The target is a C1q domain-containing protein from Clupeocephala.

Target sequence: PFPALGDNGDRGDKGMPGKNGKEGPHGYRGPMGPQGTKGQAGTPGDACKPQHSSFSVGRRKSLHSIDYYQALVFDTVFVNLYEHFNMFKGKFYCFIPGIYFFNVNIHTWNFKETYLHLMHNDKEQVILYAQPRERSIMQSQSVMMDLALNDEVWVRLYKRERENAVYSDDVDVYITFNGYLVAPSVQ

Starting minibinder sequence: GFDPGDSPEVKKNKRDNLREDLILKALIAVPFVKELIANIKELKVGEQGSMTEGELEELRELIQTRIRRMQIFLIDTKEEMAELKEMEAQ

All structures and outcomes here are computed: a prediction, not an assay, settles each comparison.

## Design 1: D76L

The starting sequence is the first template, the design to beat. Its D76, on helix 2, forms a salt bridge with target K89. Placed in the template, D76L shifts predicted binding very unfavorably. The model finds no reliable pose, probably because leucine cannot pair with the lysine's charge. D76 stays.

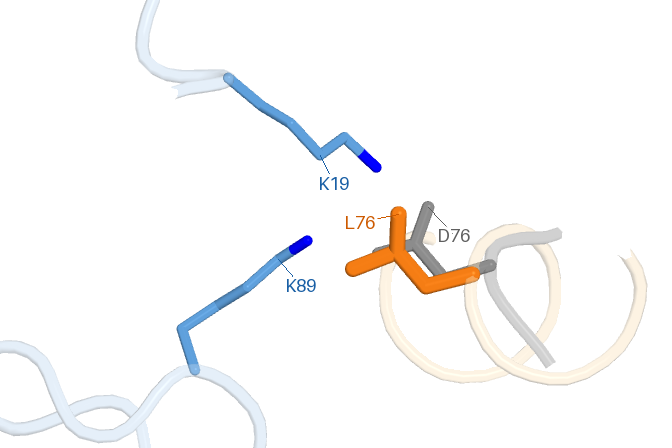
D76L overlaid on the template's pose, with the old side chain gray, the new one orange, and target K19 and K89 blue. Each close-up shows one of several predicted models, with close polar atoms joined by dashes; the text counts only contacts that most of the models share.

## Design 2: E20K and F73Q

Binder E20, on helix 1, grazes target K61, while F73, on helix 2, rests against target F88. Predicted affinity after E20K and F73Q is sharply reduced, and the binder's placement becomes uncertain. Glutamine may sacrifice an aromatic contact, or lysine may repel K61. Neither change is kept.

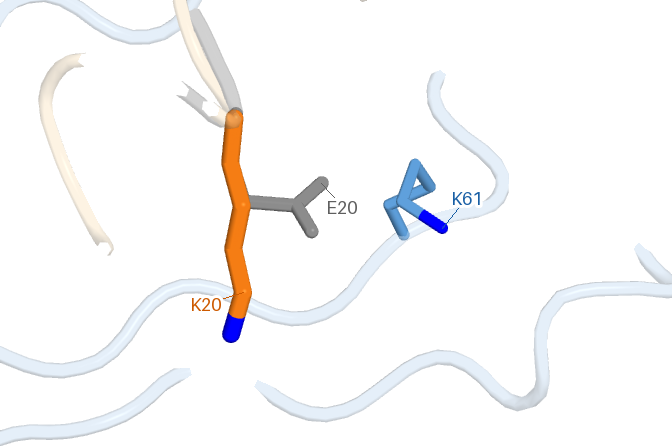
E20K overlaid on the template's pose, beside target K61.

## Design 3: E58M and R69Y

On helix 2, binder E58 brushes target Y82. R69 lies against target E83 and N86, salt-bridges to E83, and hydrogen-bonds to the backbone of E83 and F85. The E58M, R69Y variant is expected to bind far less tightly than the template. No dependable pose emerges. A rigid tyrosine may fit poorly where arginine lay, though E58M could contribute. Both are dropped.

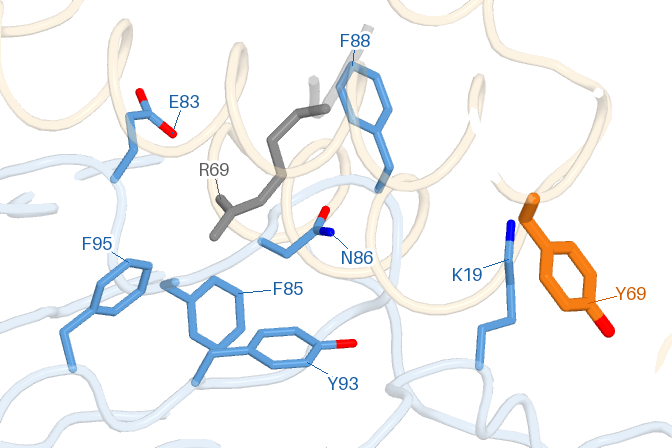
R69Y overlaid on the template's pose, near target E83, F85, N86 and F88.

## Design 4: R66K and R69I

Binder R66 and R69, a turn apart on helix 2, both form salt bridges with target E83. If R66K and R69I are applied, predicted binding goes up. In a shifted pose, K66 keeps its salt bridge and I69 meets target E83 and F88. Binder M70 also reaches F88, while I28 leaves target M87. More nonpolar surface around F88 may outweigh the lost hydrogen bonds, but neither change is tested alone. Both enter the template.

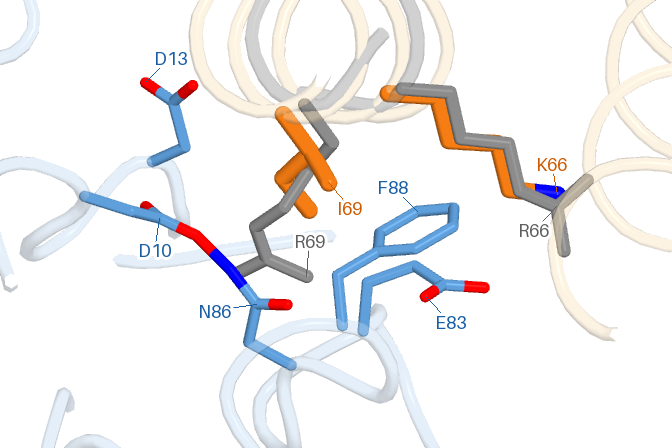
R66K and R69I near target E83, N86 and F88, with the old binder overlaid on the new pose.

## Design 5: M70Y

Binder M70, on helix 2, now sits against target F88. With M70Y included, the binder is predicted to outbind the template. The pose shifts and Y70 makes no consistent target contact, so the contacts do not explain the gain. M70Y is carried forward.

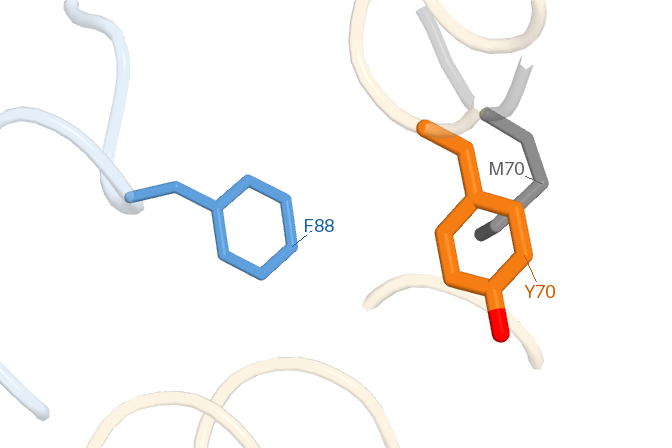
M70Y shown with target F88.

## Design 6: F32N and F73M

Binder F32, on helix 1, contacts target E83 and F88, and F73 meets F88 from helix 2. With F32N and F73M on the binder, computed affinity falls far below the template's. No trustworthy pose remains. Removing both rings probably dismantles the hydrophobic cradle around F88, though their shares cannot be separated. Both phenylalanines stay.

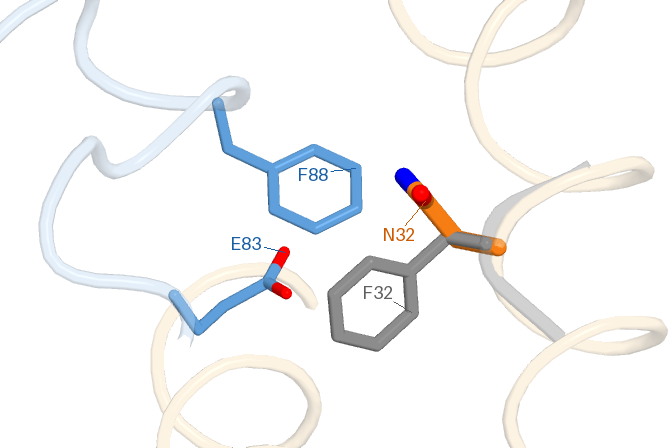
F32N overlaid on the template's pose, beside target E83 and F88.

## Design 7: D6K and I69K

Binder D6, in a loop, lies near the like charge of target D67, and I69 touches target E83 and F88. Together, D6K and I69K shift predicted binding unfavorably. In a different pose, K6 only skims target N110. K69 recovers arginine's contacts with the target: the E83 salt bridge, backbone hydrogen bonds to E83 and F85, and packing against N86. These may be worth less than isoleucine's contact with F88, although D6K confounds the comparison. The template stands.

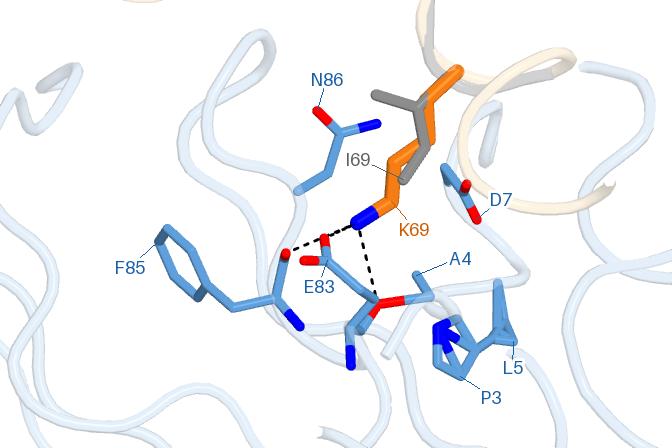
I69K near target E83, F85 and N86, with the old binder overlaid on the new pose.

## Design 8: L24I and L62R

Binder L24, on helix 1, lies across target V73 and D75, and L62, on helix 2, leans on target Y82. Modelled affinity after L24I and L62R is greatly reduced. The pose shifts, I24 exchanges V73 for target K61, and R62 has no stable partner. Binder E20 gains a salt bridge to K61 and I28 reaches target M87, but I69 loses target E83. Lost nonpolar packing at either leucine site could account for the drop. Both leucines remain.

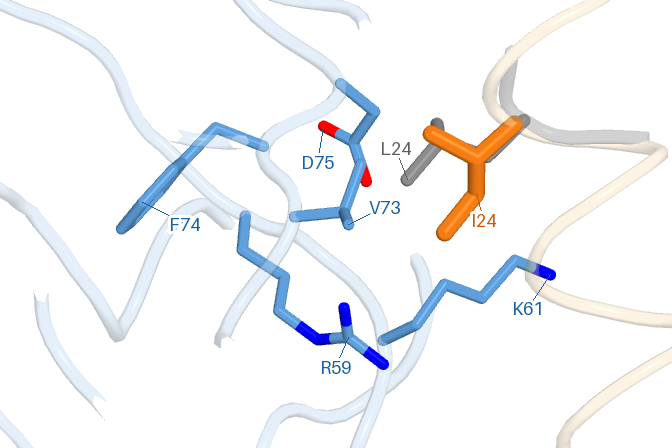
L24I near target K61, V73 and D75, with the old binder overlaid on the new pose.

## Design 9: K66I

Binder K66 lies against target E83. The K66I variant is expected to bind much less tightly than the template, and the model cannot place it with confidence. Arginine and lysine both support a pose here, suggesting that this acidic spot favors a long, positive side chain over a branched hydrocarbon. K66 is retained.

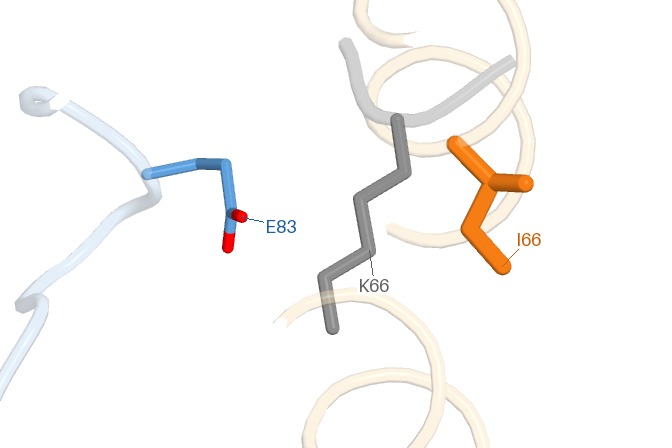
K66I overlaid on the template's pose, beside target E83.

## Design 10: L27E and I72Q

Binder L27, on helix 1, has no lasting target contact, and I72, on helix 2, just reaches target K89. If L27E and I72Q are applied, predicted binding rises. The pose is different, yet E27 still lacks a partner and Q72 only grazes K89, leaving the gain unexplained by their contacts. Polar side chains may simply suit these peripheral positions. Both join the template.

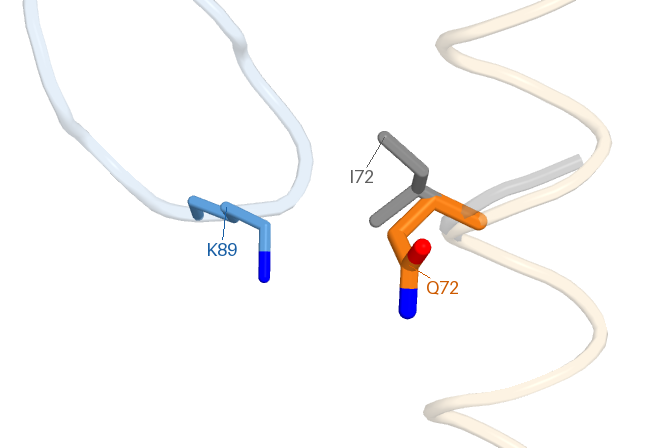
I72Q beside target K89, with the old binder overlaid on the new pose.

## Design 11: N13M and E42A

On helix 1, binder N13 hydrogen-bonds to the backbone of target H64 and I66, and both bonds with and rests on target Y68. Binder E42 has no regular partner. With N13M and E42A included, predicted binding tracks the template closely. M13 nestles against target H64, S65, I66 and Y68, while A42 stays unengaged. The shifted pose brings binder F32 and I69 onto target E83 and gives binder E58 a salt bridge with target K49. These contacts may offset the lost hydrogen bonds. The template is unchanged.

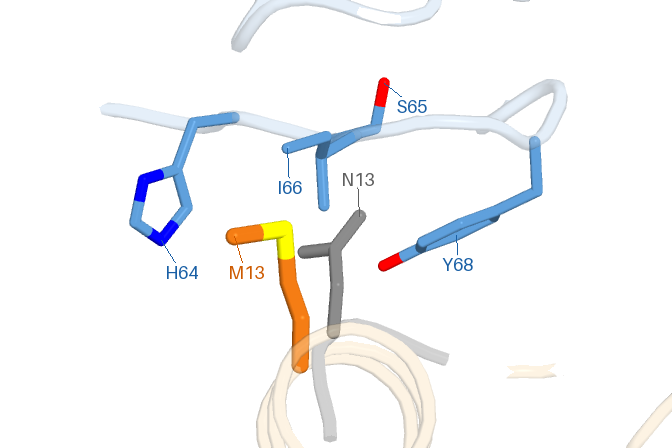
N13M among target H64, S65, I66 and Y68.

## Design 12: V10Y

Binder V10, early in helix 1, touches target I66. With V10Y on the binder, predicted affinity decreases relative to the template. Y10 lies against target D67 and Y68 instead, in a different pose. The ring may be too large for valine's place beside I66. V10 stays.

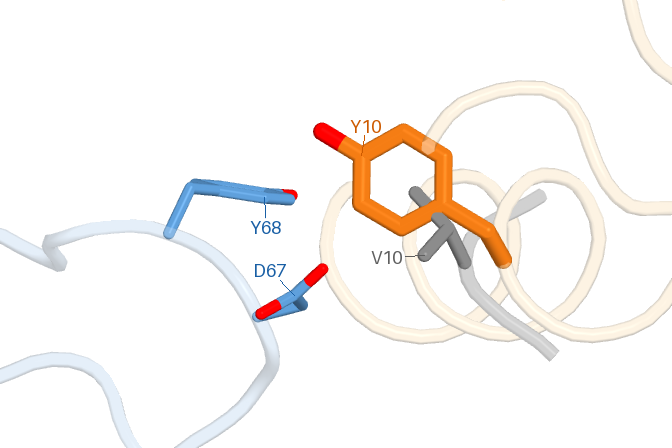
V10Y beside target D67 and Y68, with the old binder overlaid on the new pose.

## Design 13: I69E

Binder I69 contacts target F88. Placed in the template, I69E moves predicted binding in an unfavorable direction. As the pose shifts, E69 settles against target E83 and N86, and binder K25 loses its packing against F88. The likely costs are repulsion between the two glutamates and less nonpolar cover for F88. I69 is kept.

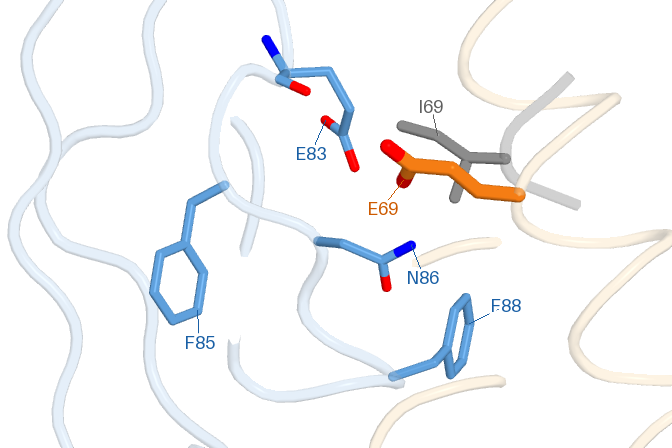
I69E among target E83, F85, N86 and F88.

## Design 14: I28M and F73M

Binder I28, on helix 1, touches target D75 and F88, and F73 also meets F88. Computed affinity after I28M and F73M is much reduced. Both methionines still reach F88, but M28 trades D75 for target M87. In the shifted pose, binder I69 gains target E83, while N17 loses its hydrogen bond to target H64, L24 leaves target D75, and K25 leaves target V73. Flexible methionines may hold the helices less precisely than branched and aromatic side chains. Neither is adopted.

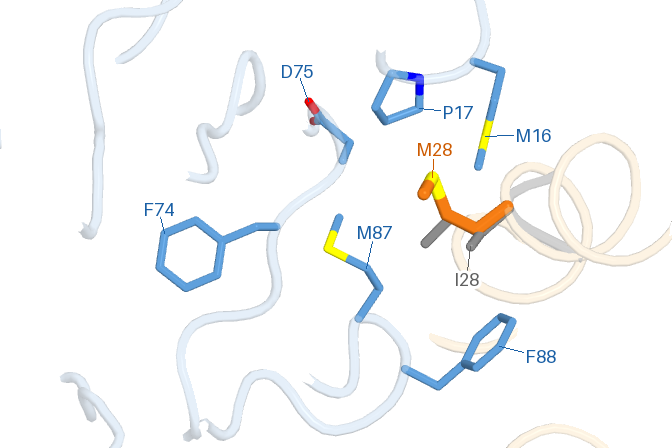
I28M near target D75, M87 and F88, with the old binder overlaid on the new pose.

## Design 15: E35W and E58R

Binder E35, on helix 1, sits near the similarly charged target E83, and E58 has no persistent contact. The E35W, E58R variant is expected to bind less tightly than the template. The pose differs, and neither new residue steadily engages the target. Removing a possible repulsion is not enough here, and the contacts offer no clear cause for the loss. Both changes are set aside.

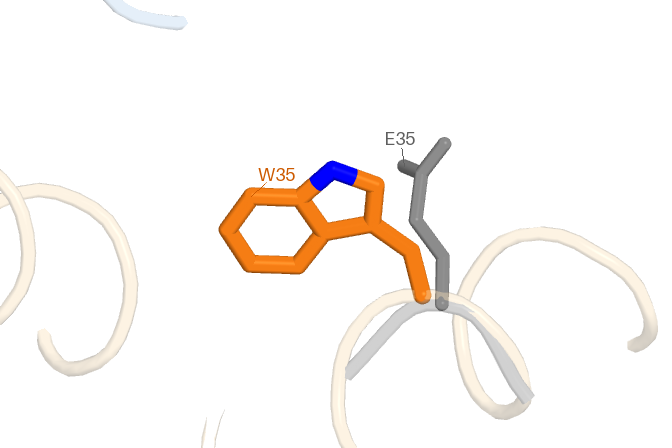
E35W with the old binder overlaid on the new pose and no target residue close enough to draw.

## Design 16: E35R and E42R

Binder E35 still neighbors target E83, while E42, farther along helix 1, is unengaged. If E35R and E42R are applied, predicted binding stays about flat. The pose shifts: R35 contacts target D10 and D13, forming a salt bridge with D10. Binder R42 and L59 meet target L5, and I69 regains target E83. Most of these contacts involve the target's glycine-rich N-terminal stretch, which may be too flexible to add much. The template holds.

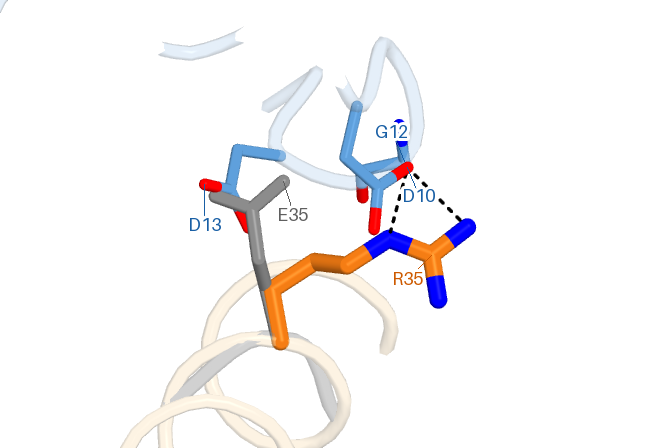
E35R near target D10, G12 and D13, with the old binder overlaid on the new pose.

## Final design and the target's preferences

Design 10 is the best overall, carrying L27E, R66K, R69I, M70Y and I72Q. It is predicted to bind far better than the start, with a confidently modelled interface.

Final sequence: GFDPGDSPEVKKNKRDNLREDLILKAEIAVPFVKELIANIKELKVGEQGSMTEGELEELRELIQTKIRIYQQFLIDTKEEMAELKEMEAQ

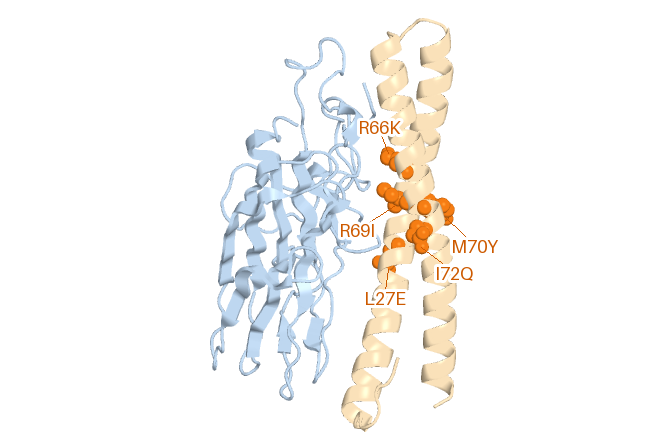
The final complex, with the target pale blue, the binder pale orange, and side chains that differ from the start as orange spheres.

The predictions favor a hydrophobic cradle around target F88, built from binder I28, A29, F32, I69 and F73, with K25 alongside. Shape appears to matter: isoleucines at 28 and 69, rings at 32 and 73. Flanking leucines at 24 and 62 cover target V73 and Y82. Much of this evidence comes from paired changes, so individual contributions remain uncertain.

Single changes support a long, positive side chain at binder position 66 for target E83, an acid at 76 for target K89, and a compact nonpolar residue at 10 for target I66. Binder N13 and N17 hydrogen-bond to the target stretch from H64 to Q70, though methionine appears tolerated at 13. Tyrosine at 70 and the polar pair at 27 and 72 are favored without a clear contact to explain them.

The predictions argue against charged replacements for binder I69, nonpolar replacements for K66 or D76, and polar or flexible substitutes for the side chains enclosing target F88.